Scientist: Our nanobody covers a helical stretch of a bacterial DUF4865 domain-containing protein, along with the loop that follows it.

The target is: MHAQIITYQLNDISQAEYLKQMVEPDAPILANVKGLISKVWLADKEKNAYGGFYLWESKTAMDEFMHSDLVKAVVSRPFVKNVSSADYEVNEKASLITRGLK

The starting binder is: EVQLVESGGGVVQPGGSLRLSCAASGFTFSESAMYWYRQAAGIERELIASIYMDGRTEYVDSVKGRFTISRDNSENTMYLQMNSLRAEDTGLYYCTAKEILFSGGYITVNDNYWGQGTLVTVSS

Colleague: All the structures and binding effects here come from computation, not measurement. Numbering runs sequentially along each chain, without an antibody scheme. The target's helical surface presents Met66, His67, Lys72, Val75 and Ser76, and its loop runs from Arg77 to Val83. Every mutation is in the binder, and each mutant is compared with the reference, the best design so far.

Scientist: What verdict would you give M53D for binding the target?

Colleague: Neutral; predicted binding is about flat. Met53 in CDR2 rests against the target's Lys72, and aspartate forms a salt bridge there instead. The charge pairing may only just repay the lost packing. The start remains the reference.

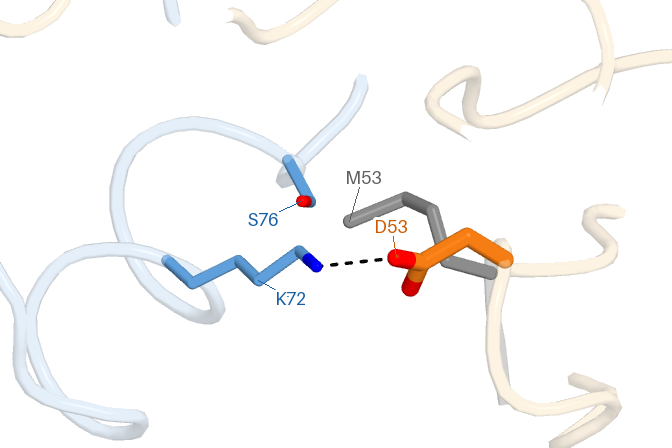
M53D beside target Lys72 and Ser76, with the old side chain gray, the new one orange and target residues blue. The close-ups each come from a single predicted structure, whose polar contacts are dashed; some don't hold up in repeat predictions, and the text doesn't count them.

Scientist: Would K98I+G105Q likely compromise the binder's hold?

Colleague: Yes, severely, in the prediction. In CDR3, Lys98 hydrogen-bonds to the target backbone at Val75, Arg77 and Val80, while Gly105 only grazes the target's Asp63 and His67. Isoleucine cannot make those bonds, but the mutant has no reliable modelled placement, and the two effects cannot be separated here.

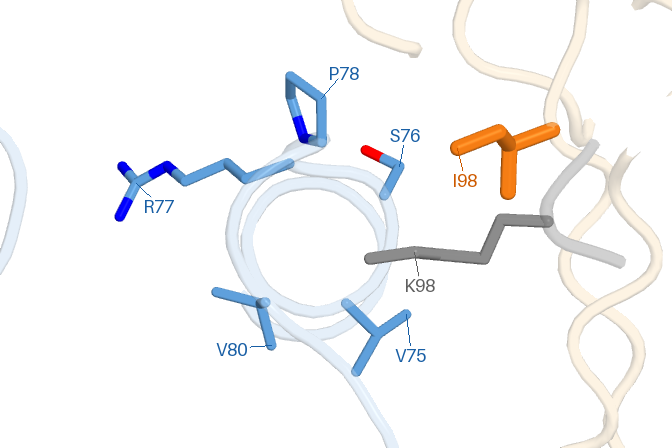
K98I with target Val75, Ser76, Arg77, Pro78 and Val80.

Scientist: Is M53E+F102N tolerated without loss of affinity?

Colleague: No, predicted affinity is lost. Met53 lies against the target's Lys72, and Phe102 in CDR3 against its His67 and Lys72. How the mutant sits is uncertain. Since an acid is tolerated in M53D, I suspect the exchange of a nonpolar ring for polar asparagine.

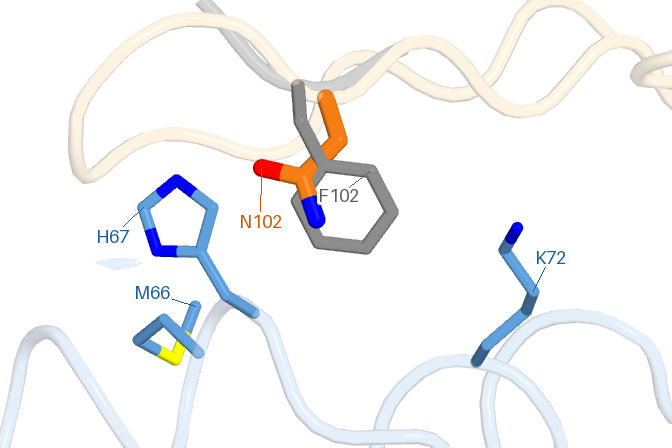
F102N with target Met66, His67 and Lys72.

Scientist: How do you judge K98M alone?

Colleague: Very unfavourable; computed binding falls sharply, with no dependable bound arrangement. Methionine has roughly lysine's shape but lacks the ammonium group that bonds to the target's backbone carbonyls where the helix ends. That group appears to be an anchor.

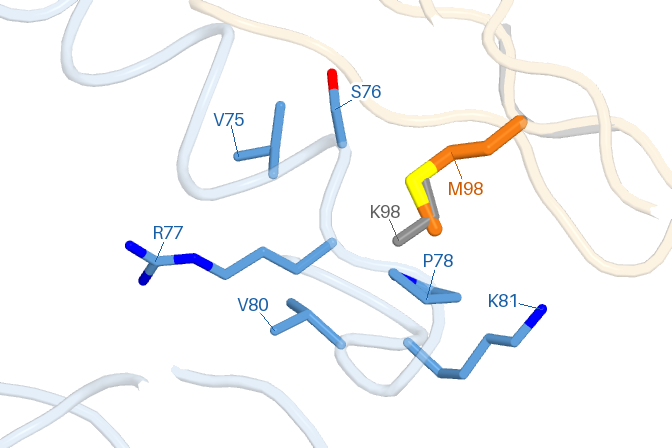
K98M laid onto the reference pose, with target Val75, Arg77 and Val80.

Scientist: Would V109I loosen the hold on the target?

Colleague: Unlikely; the modelled hold stays about the same. Val109 in CDR3 touches the target's Val75, and the longer isoleucine also reaches its Val83. Meanwhile the binder's Lys98 stops packing against target Ser76, perhaps offsetting the gain. Valine stays.

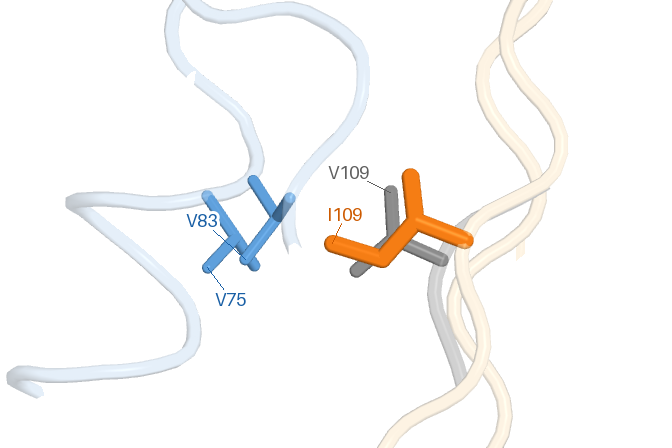
V109I with target Val75 and Val83.

Scientist: Can the binder take F102W without losing affinity?

Colleague: Yes, with predicted affinity essentially unchanged. Tryptophan keeps phenylalanine's contacts with the target's His67 and Lys72 and adds Met66. The larger ring brings no evident benefit, so it is not carried forward.

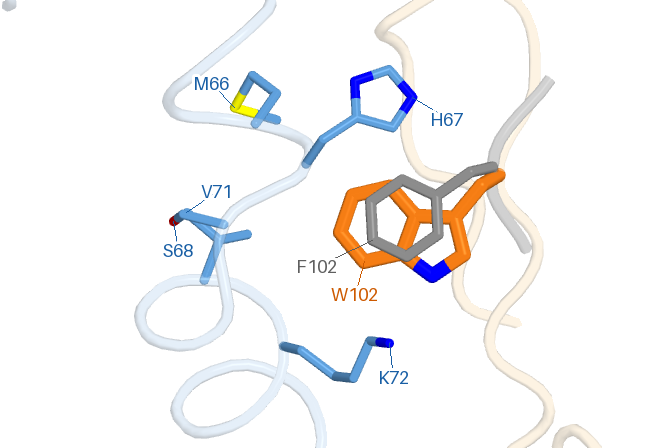
F102W with target Met66, His67, Val71 and Lys72.

Scientist: What is your verdict on I107L?

Colleague: Favourable; predicted binding goes up. Ile107 in CDR3 meets the target's Met66 and Val75, whereas leucine keeps only Met66, so the contacts alone don't explain the gain. Branching farther from the backbone may let the side chain settle more comfortably. This mutant becomes the reference.

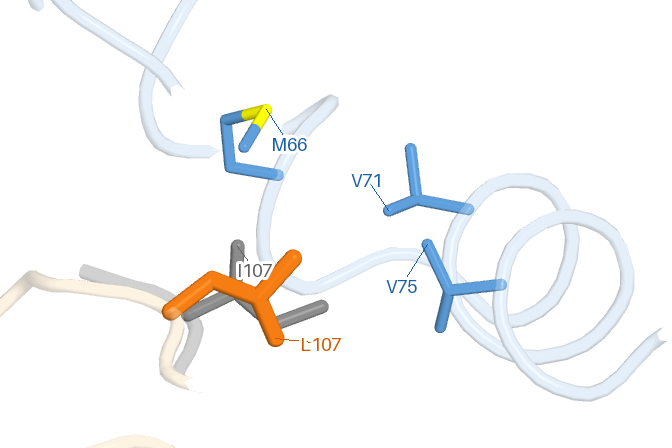
I107L with target Met66, Val71 and Val75.

Scientist: Would I100L+V109G compromise that reference's hold?

Colleague: Yes, a weaker hold is expected. Leucine at CDR3 position 100 retains the target's Val75 and Ser76 and adds Lys72. But Val109, now against target Val75 and Val83, becomes a glycine that scarcely reaches Val75. The binder's Lys98 also loses its bonds to target Val75 and Arg77, and Leu107 leaves target Met66. Despite new packing elsewhere, CDR3 seems less well seated.

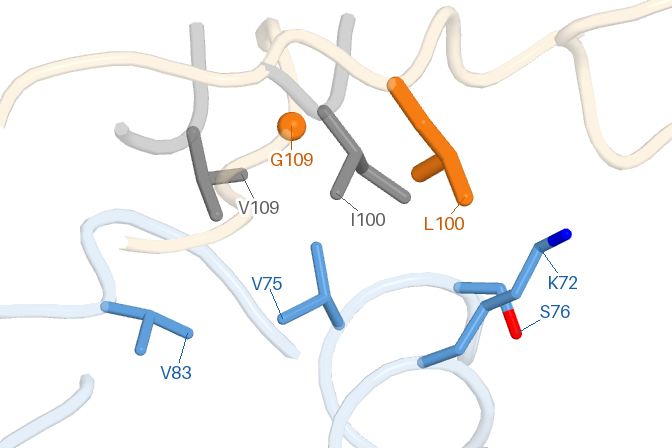
I100L+V109G with target Lys72, Val75, Ser76 and Val83.

Scientist: Is K98M+V109M tolerated?

Colleague: No, much of the predicted affinity is lost, and no trustworthy complex emerges. Lysine's bonds to the target backbone become impossible, and a flexible chain replaces the compact valine beside target Val75 and Val83. K98M is very damaging alone, so V109M's share is unknown.

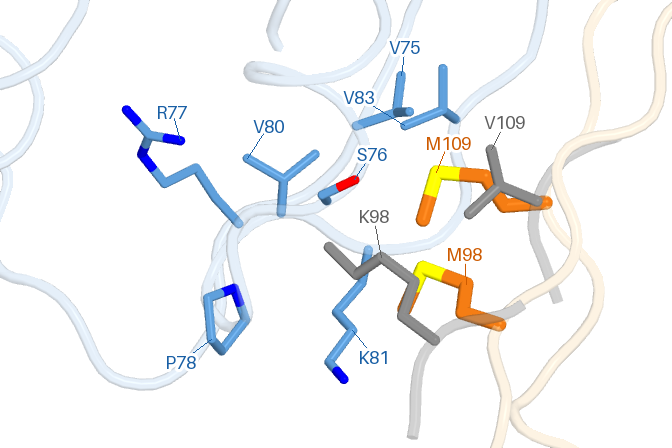
K98M+V109M with target Val75, Arg77, Val80 and Val83.

Scientist: How would you rate A33V for binding?

Colleague: Unfavourable; computed binding goes down. Ala33 in CDR1 only brushes the target's Ser76. Valine presses against it, but the binder's Lys98 loses its own packing there, suggesting that added bulk crowds the lysine.

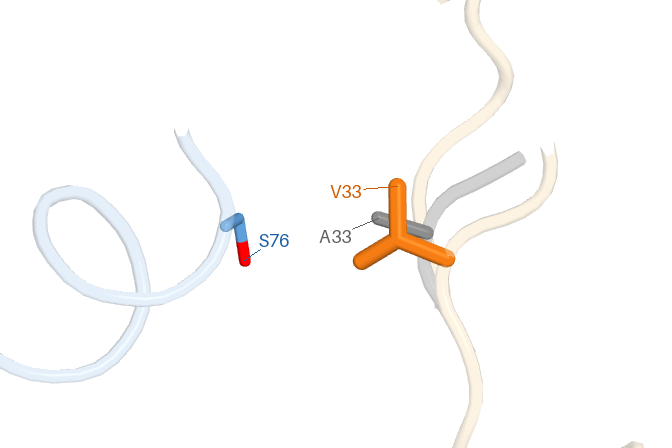
A33V with target Ser76.

Scientist: Is M34L+N112D likely to weaken the hold?

Colleague: Yes, the modelled hold weakens. Position 34 in CDR1 has no lasting target contact either way, and position 112 in CDR3 shifts from skimming target Asn82 to skimming Pro78. The binder's Val109 gains backbone hydrogen bonds with target Asn82 and Val83, yet its Lys98 loses those to target Val75 and Arg77, and its Asp111 leaves target Lys81. Either mutation could be shifting CDR3 indirectly.

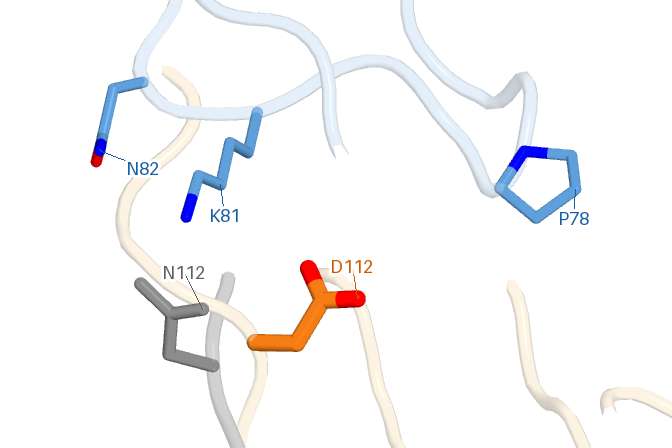
N112D with target Pro78, Lys81 and Asn82.

Scientist: Does affinity hold up with N112Y?

Colleague: No, predicted affinity drops steeply. Asn112 hardly meets the target's Asn82, and the mutant cannot be placed with confidence, so contacts offer little explanation. The asparagine may support a CDR3 shape that a bulky ring disturbs.

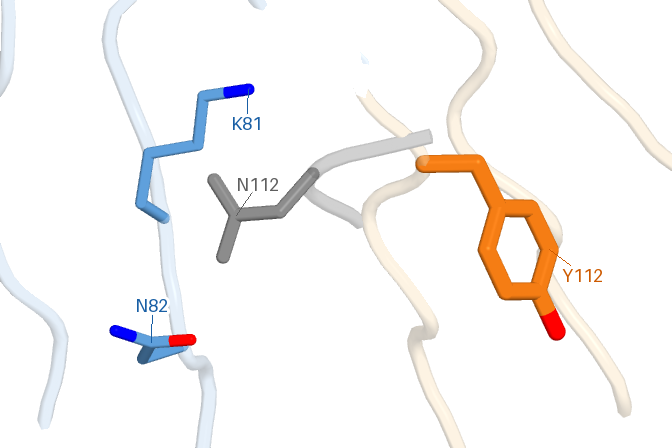
N112Y laid onto the reference pose, with target Lys81 and Asn82.

Scientist: What verdict does D111P get?

Colleague: Strongly unfavourable; predicted binding goes far down. Asp111 in CDR3 lies against the target's Lys81 and hydrogen-bonds to the backbone of its Asn82. Proline's side chain cannot accept that bond, and its ring restricts the loop. Either could matter, as the mutant's bound position is unresolved.

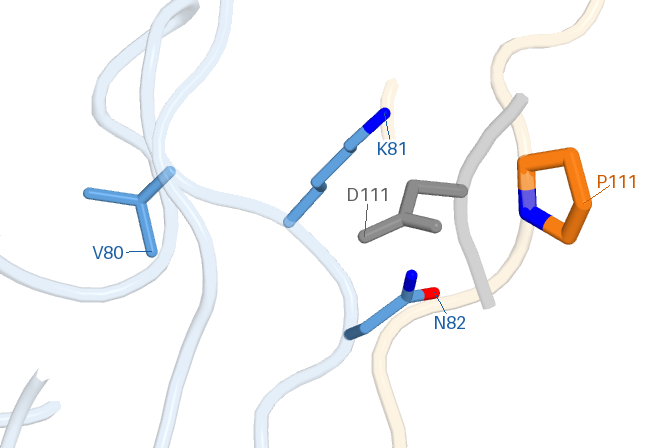
D111P with target Val80, Lys81 and Asn82.

Scientist: Would F102V+Y106R likely compromise the hold?

Colleague: Unlikely; the hold is predicted to tighten. Phe102 now rests on the target's Met66 and His67, and valine keeps both contacts with less bulk. Tyr106 in CDR3 has no steady target partner, while arginine lightly touches target Ser85. The binder's framework Glu44 also comes near target Asp12, a potentially repulsive pairing. These contacts don't clearly explain the gain, and neither mutation can take sole credit. Both enter the reference.

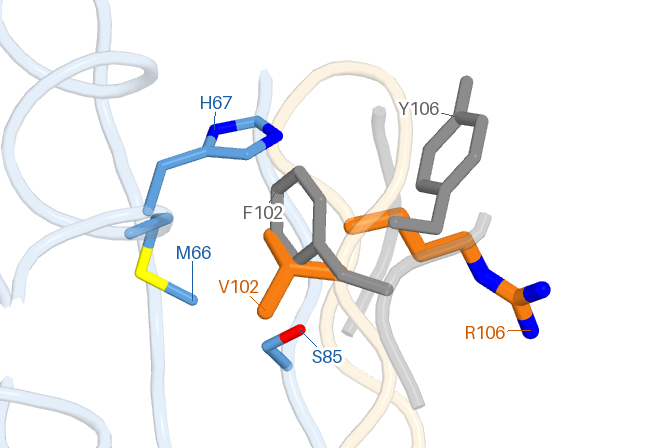
F102V+Y106R with target Met66, His67 and Ser85.

Scientist: Is the reversal L107I tolerated in this setting?

Colleague: No, computed affinity falls. Both residues touch the target's Met66 and hydrogen-bond through their backbone to its Ser85. Isoleucine even adds target Val75, and the like-charge pairing disappears. Leucine is again preferred despite touching less, which points to shape, and it stays.

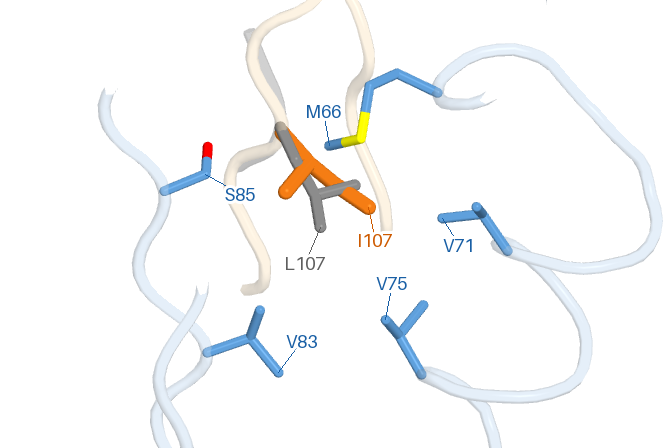
L107I with target Met66, Val75, Val83 and Ser85.

Scientist: How do you judge R106N+D111N?

Colleague: Very unfavourable; modelled binding declines greatly. Position 106 loses its faint touch on target Ser85. Asn111 only grazes target Lys81 and Asn82, without aspartate's hydrogen bond, and the binder's Val102 comes off target Met66. Losing a negative charge beside lysine is a plausible cause, though this pair doesn't isolate it.

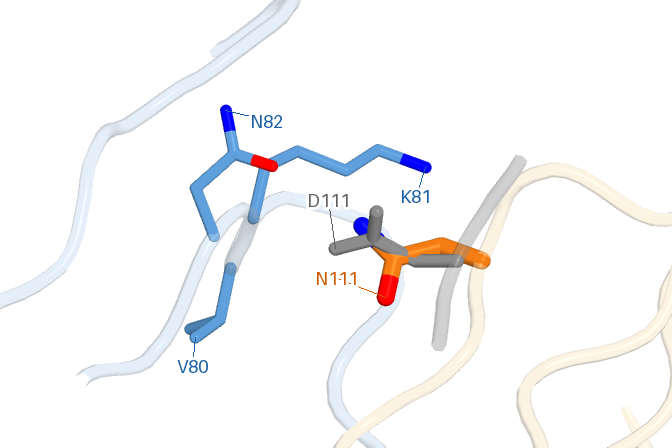
D111N with target Val80, Lys81 and Asn82.

Scientist: Would V102W+V109L weaken the hold?

Colleague: Yes, by a large predicted margin. Tryptophan touches the target's Met66 and His67, as valine does, while Leu109 keeps target Val83 but loses Val75. That lost packing may matter. So may the ring's bulk, although tryptophan matches phenylalanine in the starting design.

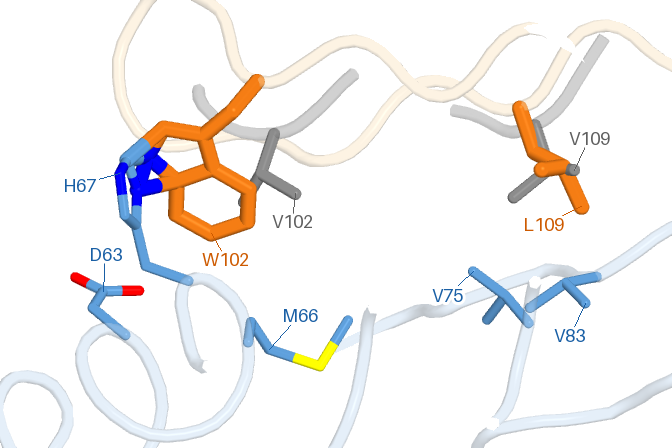
V102W+V109L with target Met66, His67, Val75 and Val83.

Scientist: Is Y52W+D111Q tolerated without loss of affinity?

Colleague: No, a large loss is predicted. Tyr52 in CDR2 leans on the target's Ser76, and tryptophan extends to its Ala73 and Arg77. Gln111 hydrogen-bonds to target Asn82 but gives up aspartate's backbone bond there and its packing against Lys81. The binder's Lys98 and Ile100 both come away from target Ser76. Crowding by the ring and loss of the acid could each contribute.

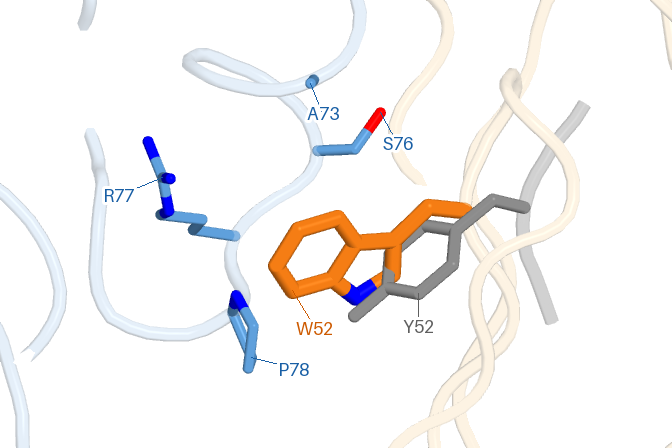
Y52W with target Ala73, Ser76, Arg77 and Pro78.

Scientist: Which design comes out best overall?

Colleague: The one carrying F102V+Y106R+I107L. It is predicted to bind far better than the start, with moderate confidence in the modelled interface.

Its sequence is: EVQLVESGGGVVQPGGSLRLSCAASGFTFSESAMYWYRQAAGIERELIASIYMDGRTEYVDSVKGRFTISRDNSENTMYLQMNSLRAEDTGLYYCTAKEILVSGGRLTVNDNYWGQGTLVTVSS

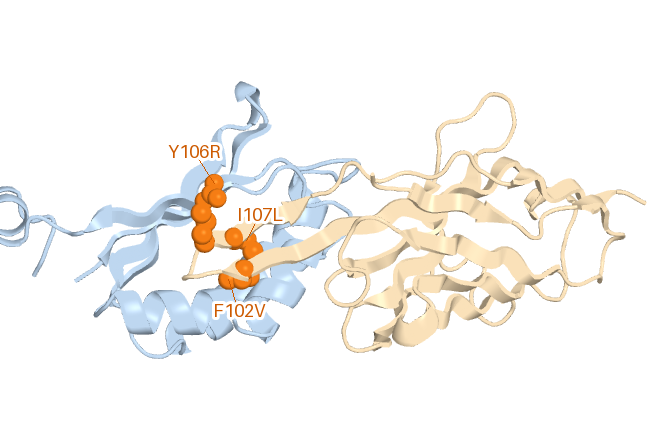
The whole final complex, with the target pale blue, the binder pale orange and the side chains changed by F102V+Y106R+I107L as orange spheres.

Scientist: So what does this target want from a binder?

Colleague: The predictions favour charged CDR3 side chains that meet the target's backbone: Lys98 for the carbonyls of target Val75, Arg77 and Val80, and Asp111 for target Asn82, beside Lys81. Around these, they favour modest aliphatic side chains. The binder's Ile100 covers target Val75 and Ser76, and its Val109 covers target Val75 and Val83, with isoleucine tolerated there in the starting design. Position 107 prefers leucine to isoleucine against target Met66. Val102, supported only in combination with Arg106, suits target Met66 and His67.

Outside CDR3, the best model keeps the binder's Glu31 and Met53 at target Lys72, and its Tyr35, Leu47 and Tyr52 around target Ser76 and Pro78.

The predictions argue against a nonpolar residue at binder position 98, replacing the aspartate at 111, or adding bulk at 33 or 112. Extra contact alone is a poor guide here, especially when it disturbs the way Lys98 meets the end of the target's helix.